# A nanobody against a Streptomyces LysR-type protein

The target, an HTH LysR-type domain-containing protein from Streptomyces: MELRQLTCFVTVAEELHFGRAAKRLHVVQPAVSQQVRNLERSLKVTLFERSTREVLLTEAGKELLPLARAVLRSVKMAEIVAARHTAQARTMPRTGGSPESLGRGE

The starting nanobody: QVQLVESGGGLVQPGGSLRLSCVDSRSSFSGKDKNWYRQAPGKERELVAALLFYGDTYYADSVKGRFTISRDNAKNTVYLQMRDLKPEDTAVYYCNLRDGLGGRDTPWGQGTQVTVSS

Structure prediction before any mutation:
């Protein structure tokens, strides 16, 4: 189970649409779909019901969603704690070039 | 190089209110964590508030109950509503967006000055 998989799961759960989730994350839709399938495979559970007309959370998906959000919040809190202890967090960040972009929807 | 545009700062008396705005024209706005930082002269830049891409919020202890972060995805805008302002809130305020999939942060803009004078 990976943080990227949880991010994709939460985004699809909010959009109920893989294409909109991919746009929101600035990646191509197959990437989001694959991350969700990898999460489902890792947990041995189906999280979404898909049809030609709609995407819905399963009961397992509804139960996982608040837990996935809690994990992502804890990651943010860990990053905040770490930032307080680095020399770079104690000074104004330098104006820099763009870091290399990951794929994004839209 | 794309920069975020912060606005809404100004001079205000203690106890006053301001609403800061930050506009990002990029289409991935809704999928990013939105952050407000501030930096006072001679001090380190500190995170003041964050709005995580799925809607959860964080506030520094010094501003809890007084500041509220929000967003308008249609306008690609994040807001910081500041109430009950104090002299220690005097700083340049910067917004920053961070991709939850390990993408890049936006470059820092010029910020917006907030001055609270007693």

The site is mostly helical. The binder's CDR2 lies against target Val10 and the stretch from Arg69 to Ile80, its CDR1 meets Arg24 and His26, and its CDR3 reaches Arg4, Thr7 and Leu25. Numbering runs sequentially along each chain, without an antibody scheme.

All structures and binding outcomes here come from computation, not experiment. Each design is built on, and compared with, the current lead, which is initially the starting nanobody. Mutated residues always belong to the binder.

## CDR1 and its neighboring loops

Q: What happens with glutamate in place of Ser27, isoleucine in place of Ser30 and lysine in place of Arg104?

A: The design is expected to be a weaker binder and is set aside. Of these residues, only Ser30 has a steady contact, a backbone hydrogen bond to target Arg24. Branched isoleucine may disturb that loop, but the new complex is too uncertain to tell.

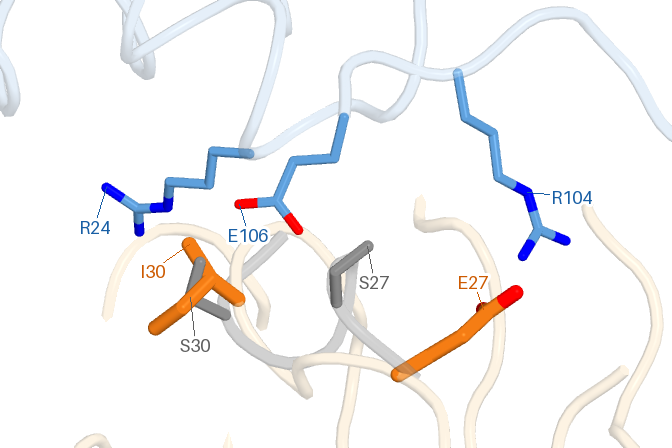
Ile30 and Glu27 overlaid on the earlier pose near target Arg24, Arg104 and Glu106, with old side chains gray, new ones orange and target residues blue. Throughout, dashed lines are the polar contacts of just the one model drawn; the text counts only contacts that most of the models share.

Q: How does aspartate in place of Gly31 fare?

A: It brings a predicted loss. Gly31 hydrogen-bonds to target Arg24, backbone to backbone, while the mutant has no reliable placement. An acid beside arginine looks attractive, but the loop may need glycine's small size or flexibility more.

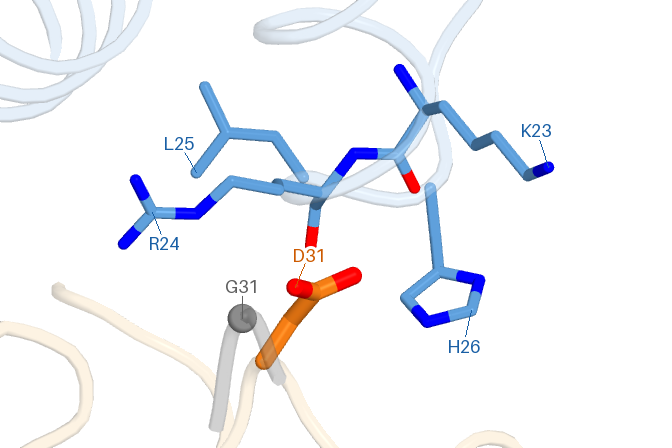
Aspartate in place of Gly31, with target Lys23, Arg24, Leu25 and His26.

Q: What about aspartate in place of Gly31 together with valine in place of Thr57 and glutamate in place of Asp99?

A: Computed binding goes down. In the lead, Gly31 and Thr57 make backbone hydrogen bonds with target Arg24 and Arg73, and Asp99 grazes Leu25. The new arrangement is unresolved. Asp31 alone already gives a predicted loss, so this says little about its companions.

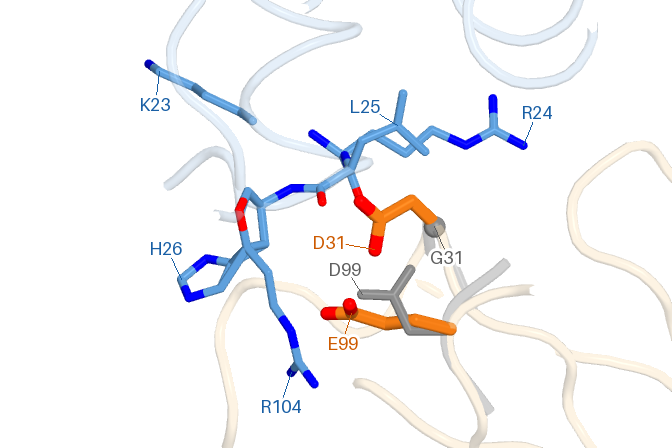
Asp31 and Glu99 overlaid on the earlier pose, near target Arg24, Leu25 and His26.

Q: What follows from isoleucine in place of Ser30, glutamate in place of Asp56 and phenylalanine in place of Tyr58?

A: The design comes out behind in the prediction, with no dependable docking. Besides Ser30's bond to target Arg24, it puts at risk Asp56's salt bridge with Arg73 and Tyr58's packing against Met77 and Ile80. Keeping a charge or a ring need not preserve geometry, though no one mutation can be blamed.

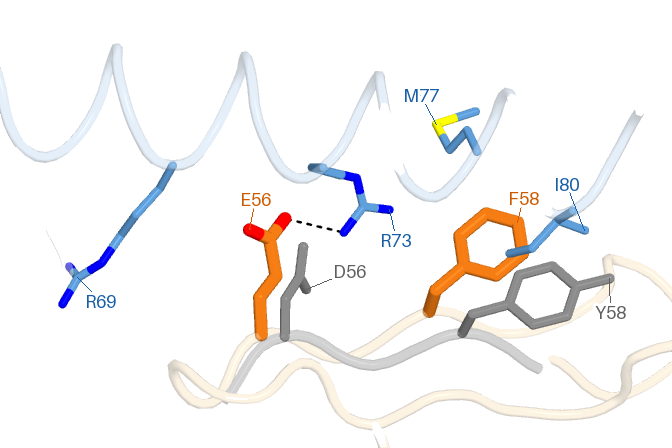
Phe58 and Glu56, with target Arg69, Arg73, Met77 and Ile80.

Q: How does CDR1 respond to glycine in place of Ser27, asparagine in place of Ser28 and arginine in place of Ser30?

A: The combination is computed to be unfavorable, and the starting nanobody stays the lead. Ser27 has no steady partner, but Ser28 rests against target His26 and Ser30 bonds to Arg24. Arg30 would bring like charges together, a possible cause that the uncertain model cannot confirm.

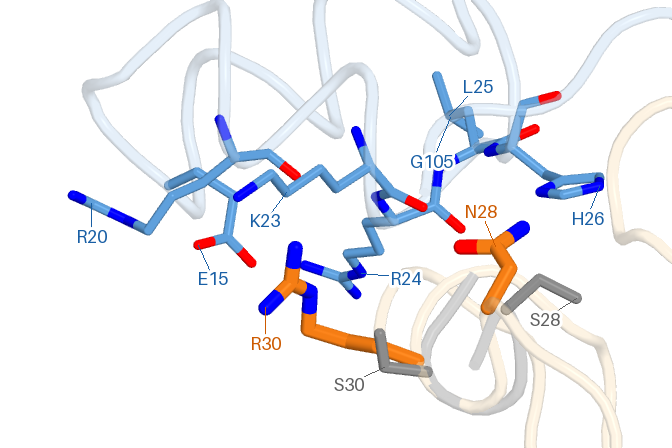
Asn28 and Arg30 overlaid on the earlier pose, near target Lys23, Arg24 and His26.

## The CDR2 tip and the glycines of CDR1 and CDR3

Q: What does phenylalanine in place of Tyr54 do?

A: Computed binding goes up, and this design becomes the current lead. Tyr54 sits against target Val10, Arg69 and Leu72 and hydrogen-bonds to the backbone of Arg69 and Arg73. Phe54 keeps the packing and gives up the bonds as the binder shifts. Burying a hydroxyl costs its contact with water, and here the bonds may not repay that cost.

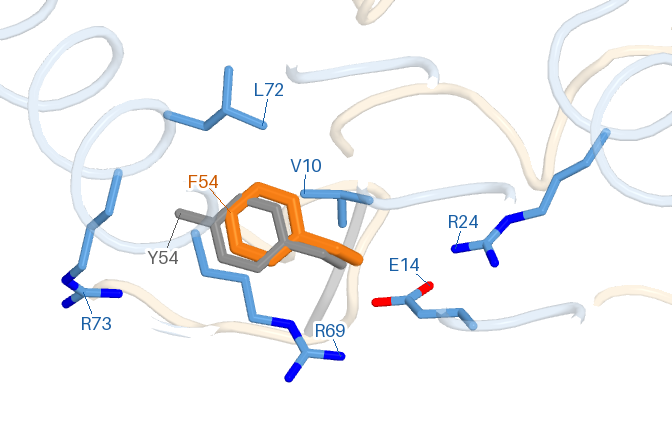
Phenylalanine in place of Tyr54, with target Val10, Arg69, Leu72 and Arg73.

Q: What is the effect of leucine in place of Gly31?

A: The predicted loss is large. Gly31 now only brushes target Arg24, yet replacing it leaves the complex without a trustworthy model. Since acidic and hydrophobic replacements both fare poorly, limited room or backbone shape seems likelier to matter than charge.

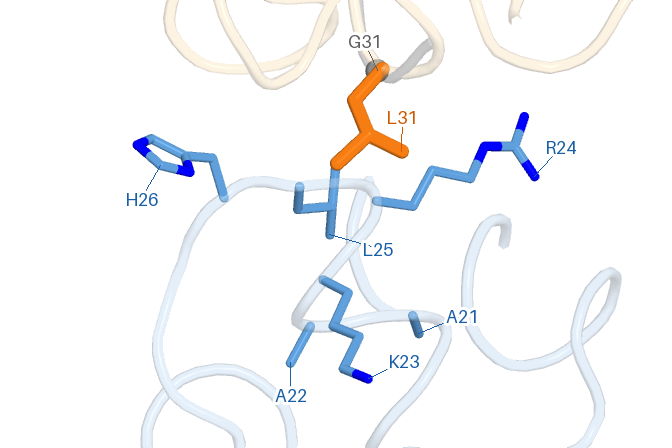
Leucine in place of Gly31, overlaid on the earlier pose near target Lys23, Arg24 and Leu25.

Q: And aspartate in place of Gly100?

A: This is expected to be a weaker binder, so Gly100 stays. Its backbone hydrogen-bonds to target Thr7, whereas Asp100 finds no lasting partner. The binder moves, and Leu101 also loses its packing against Thr7, suggesting that the mutation unseats this part of CDR3.

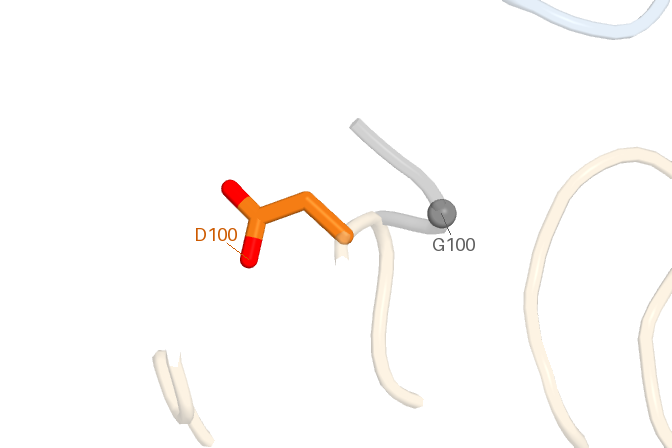
Aspartate in place of Gly100, with no target residue near enough to be drawn.

Q: What results from leucine in place of Gly31, tyrosine in place of Phe54 and threonine in place of Gly102?

A: The design comes out far behind in the prediction and cannot be placed reliably. It alters the light touch on target Arg24 and the ring against Val10, Arg69 and Leu72, while Gly102 has no steady contact to lose. Leu31 and Tyr54 each trail the lead's residue in single comparisons, so Thr102 cannot be judged here.

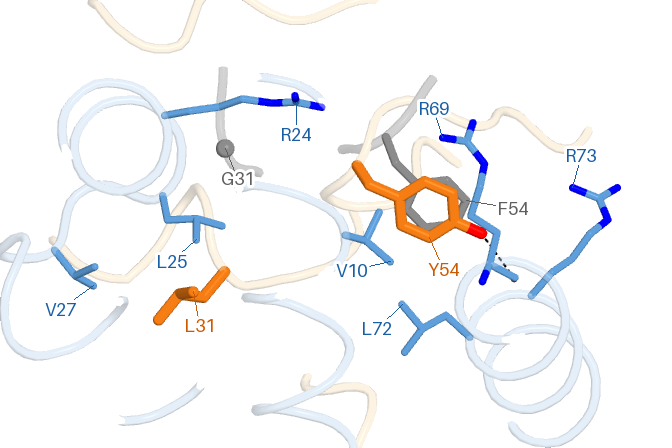
Tyr54 and Leu31, with target Val10, Arg24, Arg69 and Leu72.

## CDR3 and the aromatic contacts

Q: What happens with valine in place of Thr57, serine in place of Asp99 and tyrosine in place of Leu101?

A: A predicted gain makes this the current lead. Val57 keeps the backbone hydrogen bond to target Arg73, and position 99 has no steady contact either way. Leu101 lies against Arg4, Thr7 and Leu25. Tyr101 covers Arg4, Cys8, Leu25 and Val27 and adds a backbone hydrogen bond with Arg4, while binder Phe53 gains packing against Val10. The broader ring plausibly helps, but the credit belongs to the group.

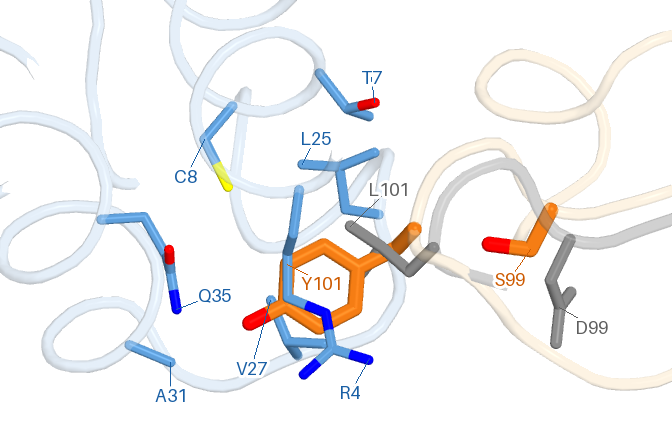
Tyr101 and Ser99, with target Arg4, Thr7, Cys8, Leu25 and Val27.

Q: How does valine in place of Tyr101 compare?

A: It is computed to be unfavorable, and Tyr101 is retained. The tyrosine's contacts with target Arg4, Cys8, Leu25 and Val27 vanish as the binder shifts and Val101 meets Leu3 and Val75. Valine is probably too short to span the original patch.

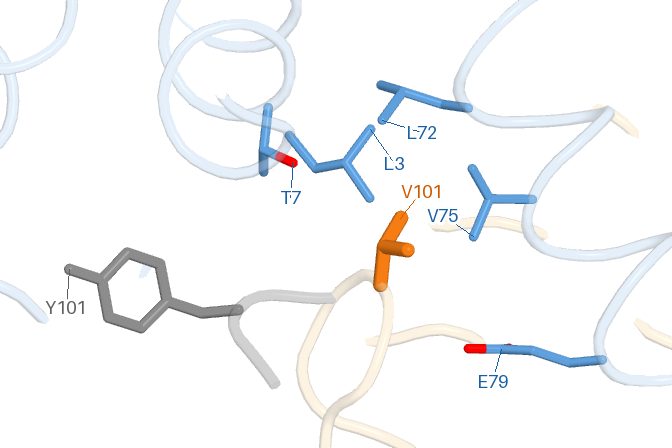
Valine in place of Tyr101, with the old binder laid onto the new pose near target Leu3, Thr7 and Val75.

Q: What about phenylalanine in place of Ser27, leucine in place of Phe54 and tyrosine in place of Arg98?

A: Computed binding goes down sharply. In the lead, Ser27 skims target His26, Phe54 nestles against Val10, Arg69 and Leu72, and Arg98 forms a salt bridge with Glu79. Leucine may fill the ring's space poorly, but three mutations and an unresolved complex leave the cause open.

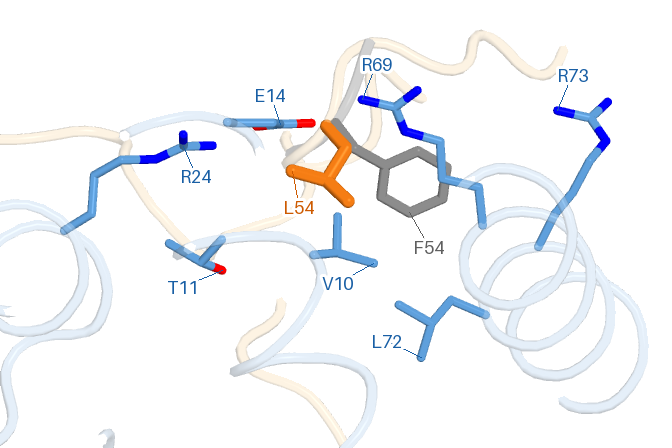
Leucine in place of Phe54, overlaid on the earlier pose near target Val10, Arg69 and Leu72.

Q: What comes of glycine in place of Ser30, methionine in place of Phe53 and phenylalanine in place of Tyr58?

A: The design is expected to be a much weaker binder, and its position is uncertain. Ser30 has only slight contact with target Arg24, and Tyr58 leans on Met77 and Ile80. Phe53 wedges against Thr7, Val10 and Leu72, with a backbone hydrogen bond to Arg24. Trading that rigid ring for flexible methionine is a reasonable suspect, though it is not isolated.

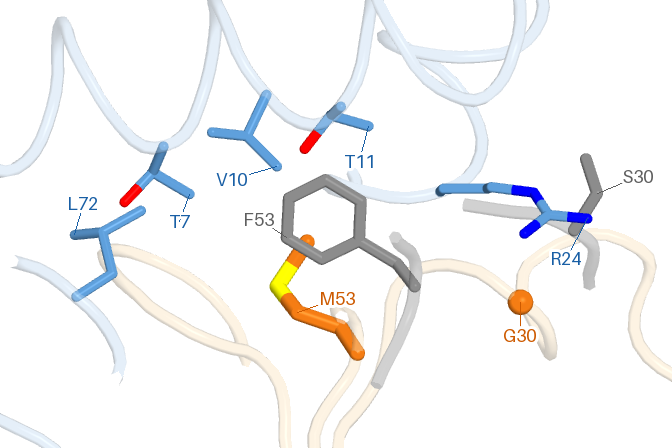
Met53 and Gly30, with target Thr7, Val10, Arg24 and Leu72.

## Along the target's helices

Q: What does threonine in place of Gly102 do by itself?

A: It comes out ahead in the prediction and joins the current lead. Gly102 has no steady contact, and Thr102 only grazes target Arg4 as the binder shifts. So little contact does not explain the result, although threonine may stiffen the loop.

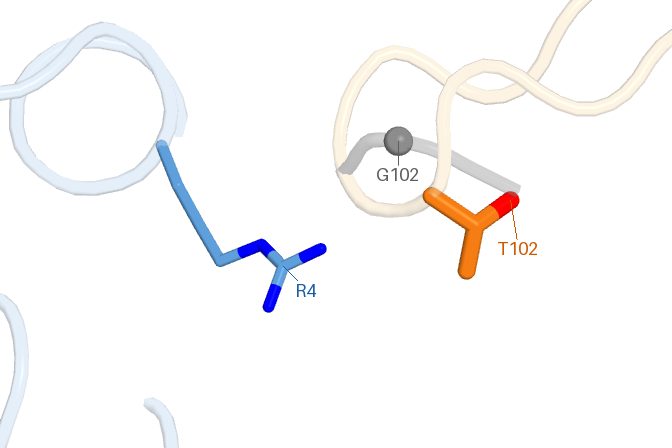
Threonine in place of Gly102, with target Arg4.

Q: What happens with phenylalanine in place of Leu52 and valine in place of Phe53?

A: A large predicted loss follows, with no reliable model of the complex. Leu52 fits against target Arg73 and Lys76, and Phe53 against Thr7, Val10 and Leu72. Enlarging one and shrinking the other could crowd the first spot and leave a gap at the second.

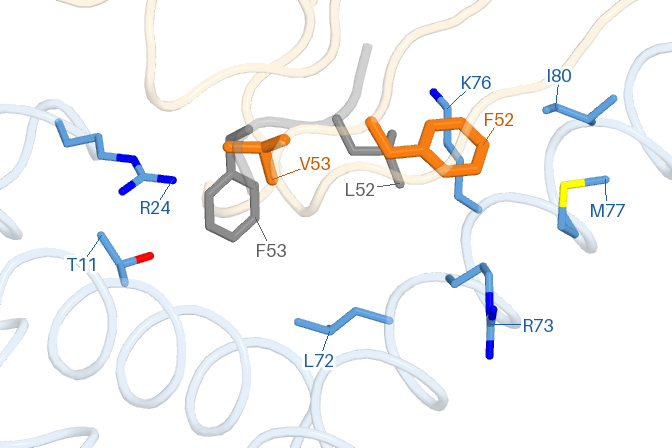
Val53 and Phe52, with target Arg24, Leu72, Arg73 and Lys76.

Q: How about glycine in place of Ser30, tryptophan in place of Tyr58 and phenylalanine in place of Tyr101?

A: Computed binding is about level, so the lead is unchanged. Despite a shift, Gly30 keeps the backbone hydrogen bond to target Arg24, and Trp58 still covers Met77 and Ile80. Phe101 keeps tyrosine's contacts and also meets Leu25. Unless opposing effects cancel, the ring at 101 matters more than its hydroxyl.

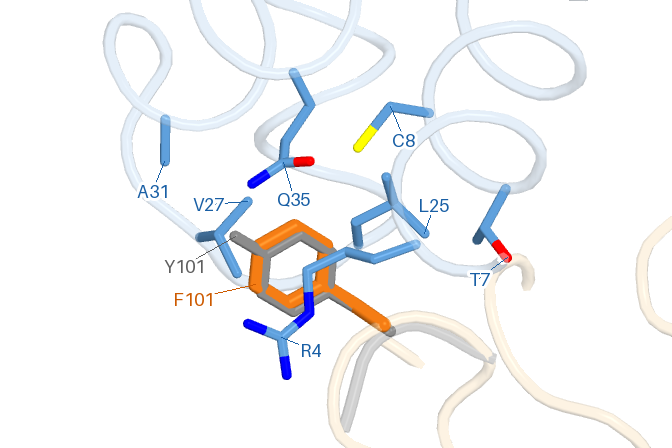
Phenylalanine in place of Tyr101, with target Arg4, Cys8, Leu25 and Val27.

Q: What follows from tyrosine in place of Arg98 and arginine in place of Gly100?

A: The pair is computed to be favorable and is carried forward. Tyr98 gives up the salt bridge with target Glu79 and merely brushes it, but Arg100 takes the bridge over as the binder shifts. Arg100 also replaces glycine's backbone hydrogen bond to Thr7 with packing, despite lying near positively charged Lys76. Nearby Glu79 may explain why arginine suits this position better than aspartate, though Tyr98's share is unknown.

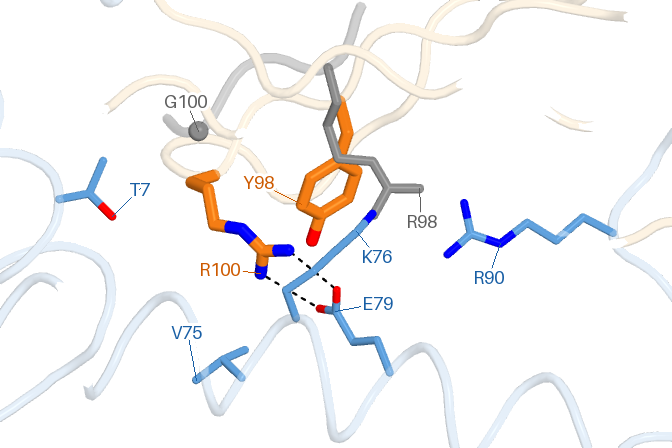
Arg100 and Tyr98, with target Thr7, Lys76 and Glu79.

## What this target wants

That last design is the best overall, with a confidently modelled interface and far stronger predicted binding than the start. It carries Phe54, Val57, Tyr98, Ser99, Arg100, Tyr101 and Thr102.

Its sequence: QVQLVESGGGLVQPGGSLRLSCVDSRSSFSGKDKNWYRQAPGKERELVAALLFFGDVYYADSVKGRFTISRDNAKNTVYLQMRDLKPEDTAVYYCNLYSRYTGRDTPWGQGTQVTVSS

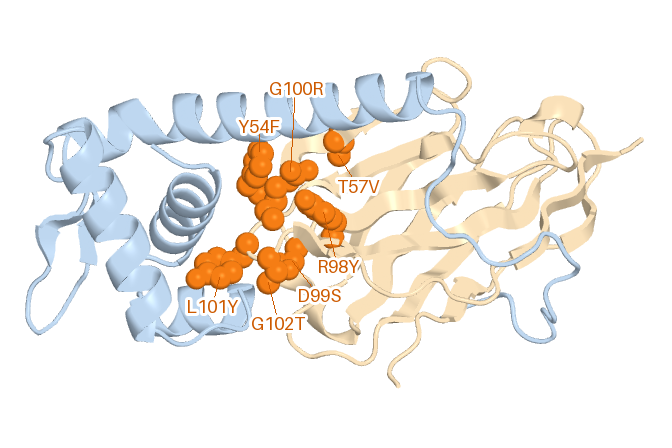
The final complex, with the target pale blue, the binder pale orange and side chains that differ from the start as orange spheres.

The predictions favor a hydrophobic CDR2 core: Phe53 against target Thr7, Val10 and Leu72, and phenylalanine over tyrosine at 54, against Val10, Arg69 and Leu72. Leu52 and an aromatic residue at 58 extend the packing along the helix toward Ile80. In CDR3 they favor a ring at 101 across target Arg4, Cys8, Leu25 and Val27, with threonine at 102. The modelled salt bridges join binder Asp56 to target Arg73, and binder Arg100, introduced alongside Tyr98, to target Glu79.

The predictions argue against aspartate or leucine at 31, aspartate at 100 and valine at 101. They also caution against removing the rings at 53 and 54 or enlarging Ser30, although those changes appear only in combinations.